Engineer: The target is a polymerase beta nucleotidyltransferase domain-containing protein from Candidatus Berkelbacteria.

Target sequence: MKNTLGKINQEKINEIGEKYDLRFLILYGSASKNKLNEKSDIDIAFFGNDELSFEQQLELSSDLSSNIQIGYRILDLVDLKIANPLLKYEITQGGKLLYGDKTDFADYQVFAFKNYIDGESLRNLEKLMIKKRQKALAGAIT

Starting minibinder: QELYLFRSPEERRRAEDALLEYARRKGIKNVSRRLARRFVRRFHGRPLSSMSPAERRFVREVLAIMAQ

Predicted structure:
Amino acid sequence: MKNTLGKINQEKINEIGEKYDLRFLILYGSASKNKLNEKSDIDIAFFGNDELSFEQQLELSSDLSSNIQIGYRILDLVDLKIANPLLKYEITQGGKLLYGDKTDFADYQVFAFKNYIDGESLRNLEKLMIKKRQKALAGAIT
Amino acid sequence: QELYLFRSPEERRRAEDALLEYARRKGIKNVSRRLARRFVRRFHGRPLSSMSPAERRFVREVLAIMAQ
Repeated sequence: MKNTLGKINQEKINEIGEKYDLRFLILYGSASKNKLNEKSDIDIAFFGNDELSFEQQLELSSDLSSNIQIGYRILDLVDLKIANPLLKYEITQGGKLLYGDKTDFADYQVFAFKNYIDGESLRNLEKLMIKKRQKALAGAIT
Repeated sequence: QELYLFRSPEERRRAEDALLEYARRKGIKNVSRRLARRFVRRFHGRPLSSMSPAERRFVREVLAIMAQ
């Protein structure tokens, strides 16, 4: 099974979640989809109940790397609390909850979806304006 | 007047190196360059006035190592 992450020790993950007072710890990206290749990183997102200092985030990354069998791979750590709406949506839509309350996570998934959708009209307007500019430039060439 | 950190690619690479050295000095193992780059990106494109006291303390540590 070279496209999957090794077994995760849930007891150690729970200890890490408690140590940093985490609300969520989420596996996402190719590992969460069982689609690892040789180039894949291990993507993990966290959400602290309180803000973690940068030193705490470095320590969290170290603890996760030492307690998840990542082998030769690189662990990439993202703060979900400050992720942009698209990234929040992608992490919560496709991610597997490693630590945290499942009902709370389900509620957060709805929040992240709504937050992404609320921004969609602005992104669509921006795309339309870009397309209009591109059509004008192409017409000027002919 | 707004000051922005790590404006050049060279400054960003040096900041990444400094952050990795910070982790080494603290005995924090398995910190990847990707994580260091993500932290550096968090400050690039932001004015110093937008940073919290904790963020400024961290940036000061990184800058001090870069100066060595």

Analyst: All structures and outcomes here are computed predictions, untested by experiment.

Engineer: In the binder's second helix, R38 forms a salt bridge with target D76 and rests against V78. Does the R38N mutant hold on more tightly?

Analyst: Seemingly not; its predicted grip loosens, and no reliable binding mode emerges. Asparagine is probably too short, and lacks the charge, to pair with D76.

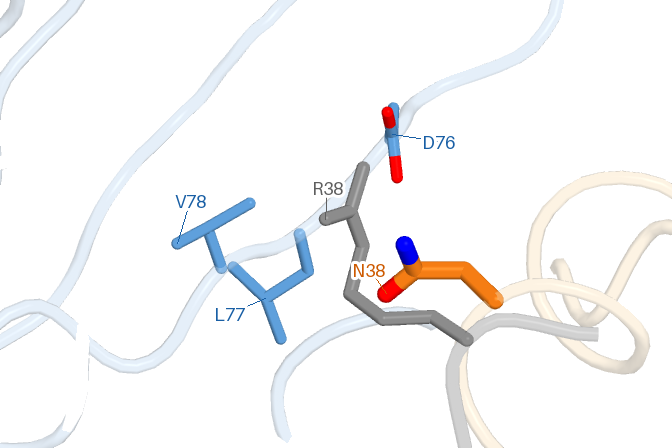
R38N overlaid on the earlier pose near target D76, L77 and V78, with the old side chain gray, the new orange and the target's residues blue. In every panel, a dashed line is a polar contact in that particular model; some don't hold up in repeat predictions, and the text doesn't count them.

Engineer: Suppose I say R38V, replacing that same D76 partner, would impair recognition. True?

Analyst: True, predicted recognition falls sharply, with no dependable placement. Valine could suit the nonpolar V78, but offers the aspartate nothing.

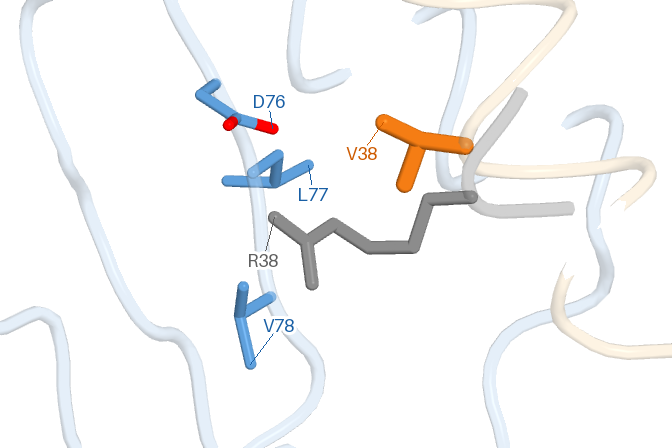
R38V beside target D76, L77 and V78.

Engineer: In a binder loop, I28 lies against target L58 and E59, while K29's backbone hydrogen-bonds to S62. What would you anticipate from I28S with K29S?

Analyst: A predicted decline, with the pose left uncertain. Serine may cover L58 poorly compared with isoleucine, though the two edits can't be separated.

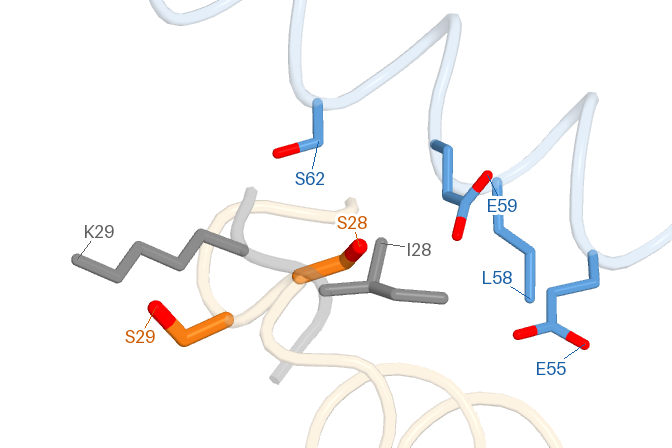
I28S and K29S overlaid on the earlier pose near target E55, L58, E59 and S62.

Engineer: Binder F39, in the second helix, touches target F54, Q57 and L58. Would F39I be a gain or a loss?

Analyst: A large predicted gain, making this the working design. I39 keeps F54 and L58 but leaves Q57. Binder R42 gains a salt bridge to target E51, which binder E55 also approaches, and binder F58 reaches L58. Binder N30 loses its hydrogen bond to target S66. The smaller, branched side chain may let the helices settle more snugly on this hydrophobic patch.

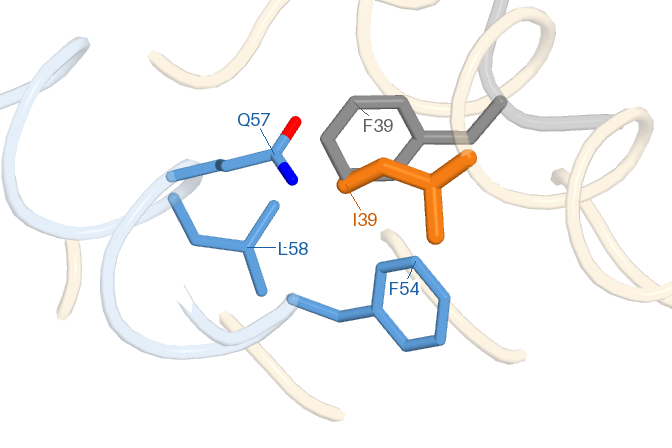
F39I beside target F54, Q57 and L58.

Engineer: Two binder loop residues: Y4 has no lasting target contact, and R46 only grazes target F54. Do Y4L and R46Q together tighten the hold?

Analyst: Seemingly yes, by prediction, and both join the working design. Neither new residue touches the target consistently, so the contacts don't explain the gain or say which edit supplies it.

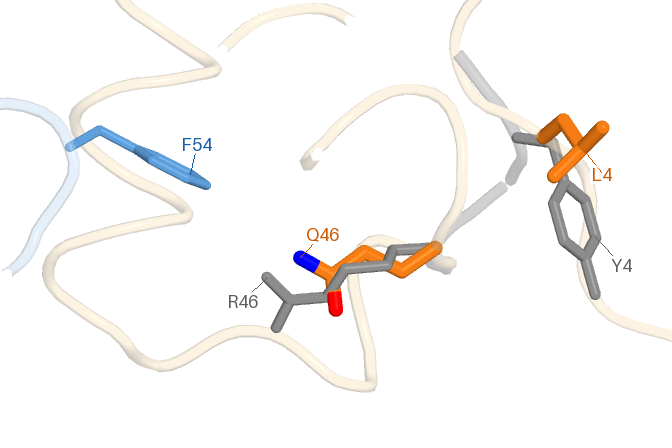
Y4L and R46Q, with target F54 drawn.

Engineer: Binder I39 sits on target F54 and L58, while R42 pairs with E51 and touches F54 and I82. I39M with R42F would impair recognition: true?

Analyst: True, predicted recognition drops steeply and no convincing pose remains. Phenylalanine cannot form the salt bridge, and flexible methionine may fit less well than isoleucine. Either could be responsible.

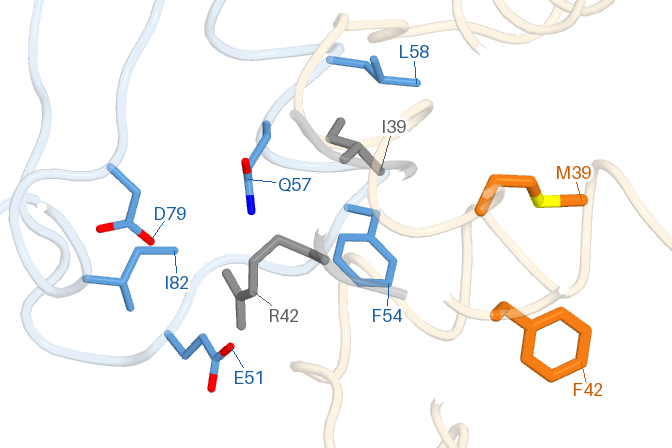
I39M and R42F overlaid on the earlier pose near target E51, F54, Q57, L58, D79 and I82.

Engineer: L19, in the binder's first helix, leans on target L58. What do you expect from L19K?

Analyst: A large predicted decline, without a trustworthy pose. A charge likely sits badly in this hydrophobic cluster, and could also disturb the binder's own core.

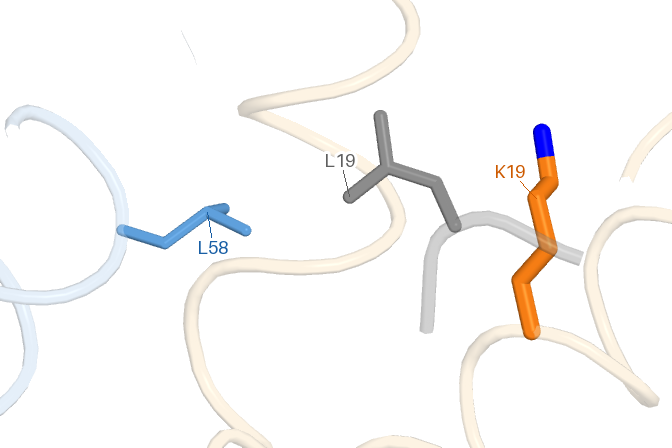
L19K overlaid on the earlier pose near target L58.

Engineer: Binder R38 still contacts target D76 and V78. On the current working design, is R38N a gain or a loss?

Analyst: A large predicted loss. N38 hydrogen-bonds to the backbone of target L77, and binder F58 parts from target E55. The new bond apparently cannot replace arginine's salt bridge and packing.

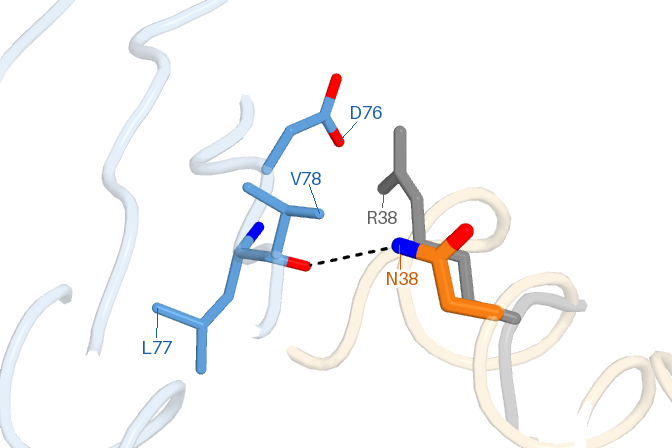
R38N beside target D76, L77 and V78.

Engineer: Besides R38 at target D76, there is binder E55 in the third helix, touching target F54 near the like-charged E51. Does R38L with E55F grip more tightly?

Analyst: Seemingly not; the modelled grip loosens and the binder docks differently. L38 meets target A106, and F55 meets K114 and I117. Exchanging two charges for greasy side chains may favor another surface while giving up the D76 anchor.

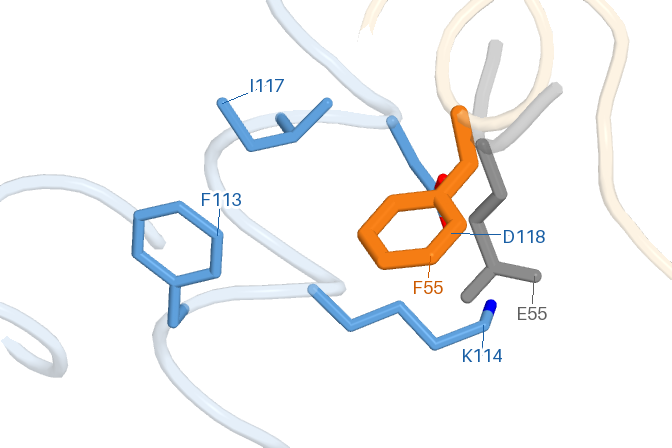
E55F near target F113, K114, I117 and D118, with the old binder laid onto the new pose.

Engineer: Binder loop residue V31 touches target L58. Would it be true to say V31M impairs recognition?

Analyst: True, and badly, in the prediction. M31 still touches L58, but the loop's contacts shift: binder I28 trades target E59 for S62, and N30 reaches I70 and the R73 backbone. Binder L19 loses L58, and Y22 stops packing against target E55. The longer side chain probably wedges the first helix away.

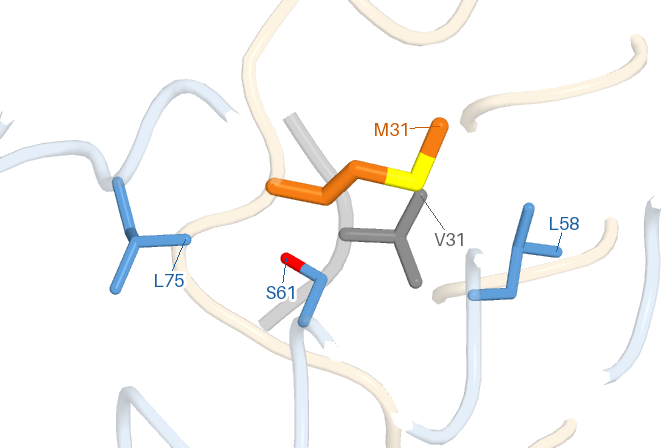
V31M beside target L58, S61 and L75.

Engineer: Back to binder E55, on target F54 and close to E51. What would you anticipate from E55N alone?

Analyst: A predicted improvement, carried into the working design. N55 nestles against target S53 and F54 and hydrogen-bonds to the F54 backbone. That bond from a short polar side chain likely helps, as may ending the close approach to E51.

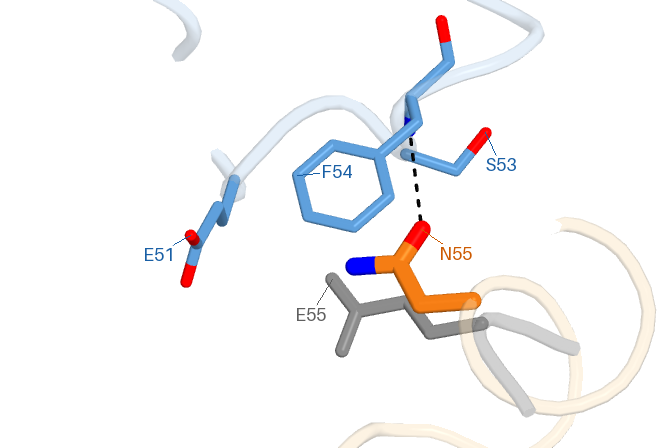
E55N beside target E51, S53 and F54.

Engineer: Binder loop residue S32 just brushes target I74 and L75. Is S32D a gain or a loss?

Analyst: Neither, as computed. D32 rests on I74 without a charged partner, so it seems to add little. The working design keeps serine.

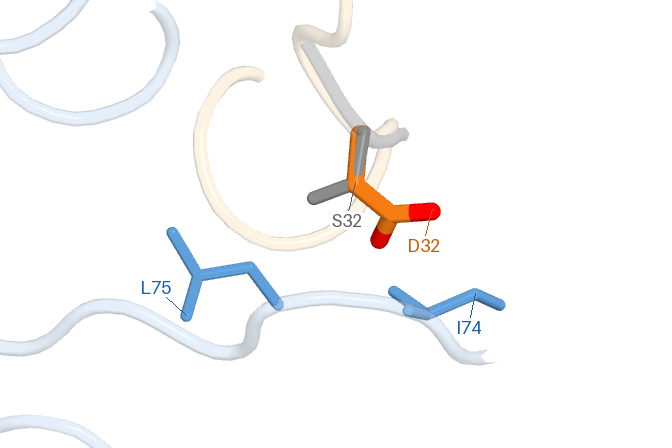
S32D beside target I74 and L75.

Engineer: Binder Y22, in the first helix, touches and hydrogen-bonds to target E55. Binder N55 contacts target S53 and bonds to the F54 backbone. Does Y22F with N55D hold on more tightly?

Analyst: Seemingly not; the predicted grip stays similar, so neither is kept. F22 gives up the hydrogen bond but touches target E55 and L58. D55 retains asparagine's contacts, backbone bond included. Length and hydrogen bonding may matter more than charge at binder position 55, though the edits could offset each other.

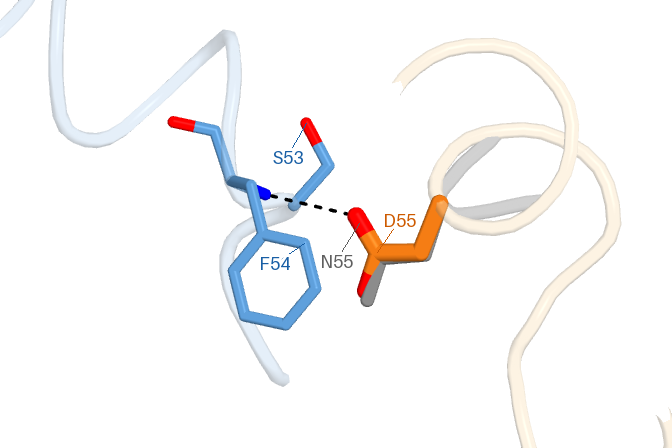
N55D beside target S53 and F54.

Engineer: Binder F43 in the second helix presses on target F54. I claim F43L would impair recognition. True?

Analyst: Not true; predicted recognition stays steady, and the working design stands. L43 still meets F54, suggesting a ring is optional. Binder R42 loses its bridge to target E51, and binder F58 and V59 part from target E55 and F54 respectively, at no evident net cost.

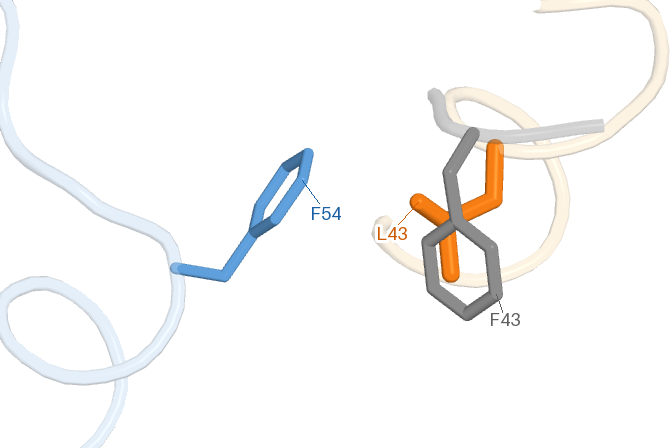
F43L beside target F54.

Engineer: With binder N55 against target S53 and bonded to the F54 backbone, what would N55L do?

Analyst: I'd anticipate a decline in predicted binding. L55 keeps the F54 packing but loses S53 and the hydrogen bond. Binder Y22 gains target L58, while L19 loses it and V59 leaves F54. Leucine is close to asparagine in size, which points to the polar group as the useful part.

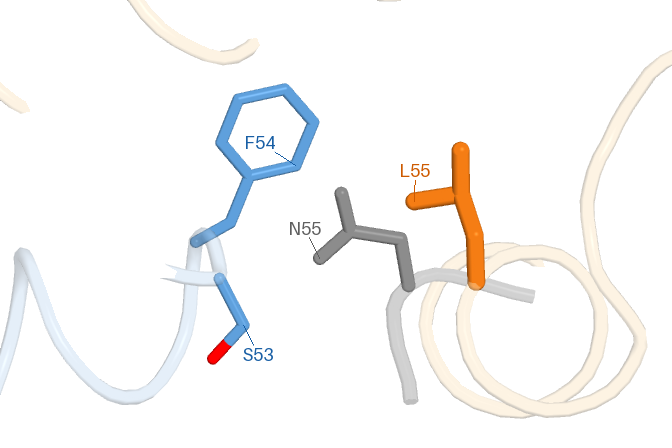
N55L beside target S53 and F54.

Engineer: Binder K29 hydrogen-bonds from its loop backbone to target S62. Would K29E be a gain or a loss?

Analyst: Neither is predicted, so lysine stays. The bond survives the charge reversal, presumably because it doesn't use the side chain.

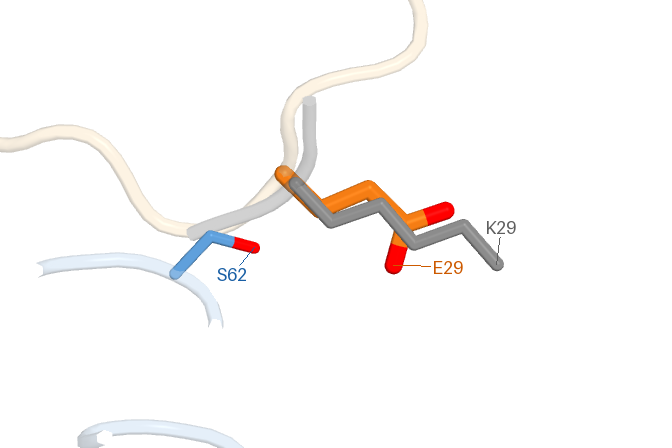
K29E beside target S62.

Engineer: At that same S62 contact, does the K29T mutant hold on more tightly?

Analyst: Seemingly not; the modelled grip stays similar. T29 keeps the backbone bond and adds a side-chain bond to S62, without clear benefit. This tolerance suggests I28S was the costlier half of the earlier serine pair.

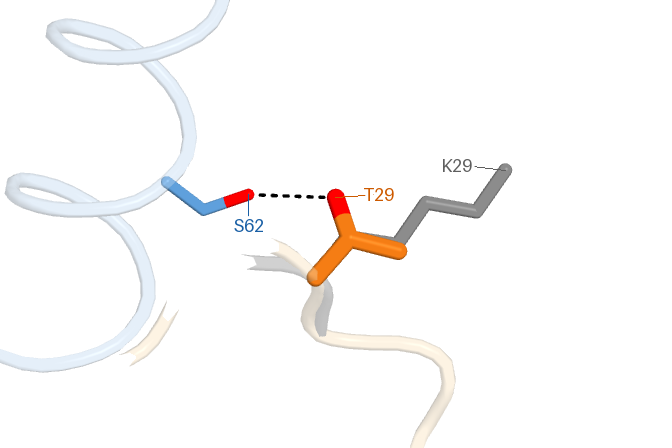
K29T beside target S62.

Engineer: Which design comes out best?

Analyst: The working design with Y4L, F39I, R46Q and E55N. It is predicted to bind far better than the start, with a confidently modelled interface.

Final sequence: QELLLFRSPEERRRAEDALLEYARRKGIKNVSRRLARRIVRRFHGQPLSSMSPANRRFVREVLAIMAQ

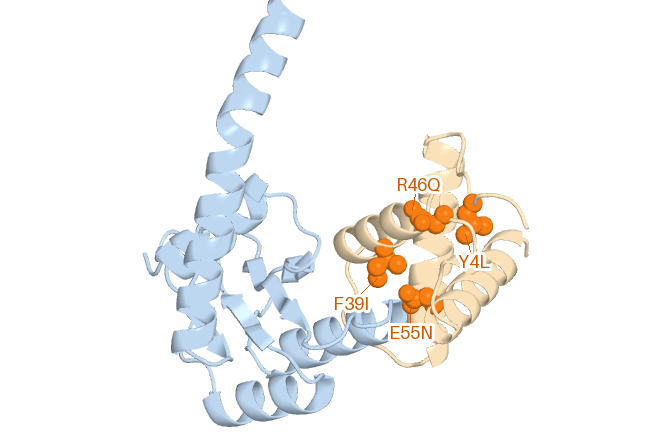
The whole final complex, with the target pale blue, the binder pale orange and side chains that differ from the start as orange spheres.

Engineer: So what does this target want from a binder?

Analyst: The predictions favor close hydrophobic packing around target F54 and L58, supplied by binder L19, I28, V31, L35, I39, F43, F58 and V59. Fit seems to count for more than bulk: isoleucine beats phenylalanine at 39, valine beats methionine at 31, and leucine can stand in at 43.

Around that patch, they favor arginine at binder position 38 for target D76, and a short polar residue at 55 to bond with the F54 backbone. Binder R34 bridges target D41 and D76, though it is never varied, and R42 pairs with E51, though that bridge looks dispensable. Binder positions 29 and 32 tolerate the changes tried.

They disfavor replacing R38, putting lysine at 19, lengthening 31 or making 55 hydrophobic. The pairs I28S with K29S and I39M with R42F are also predicted to weaken binding.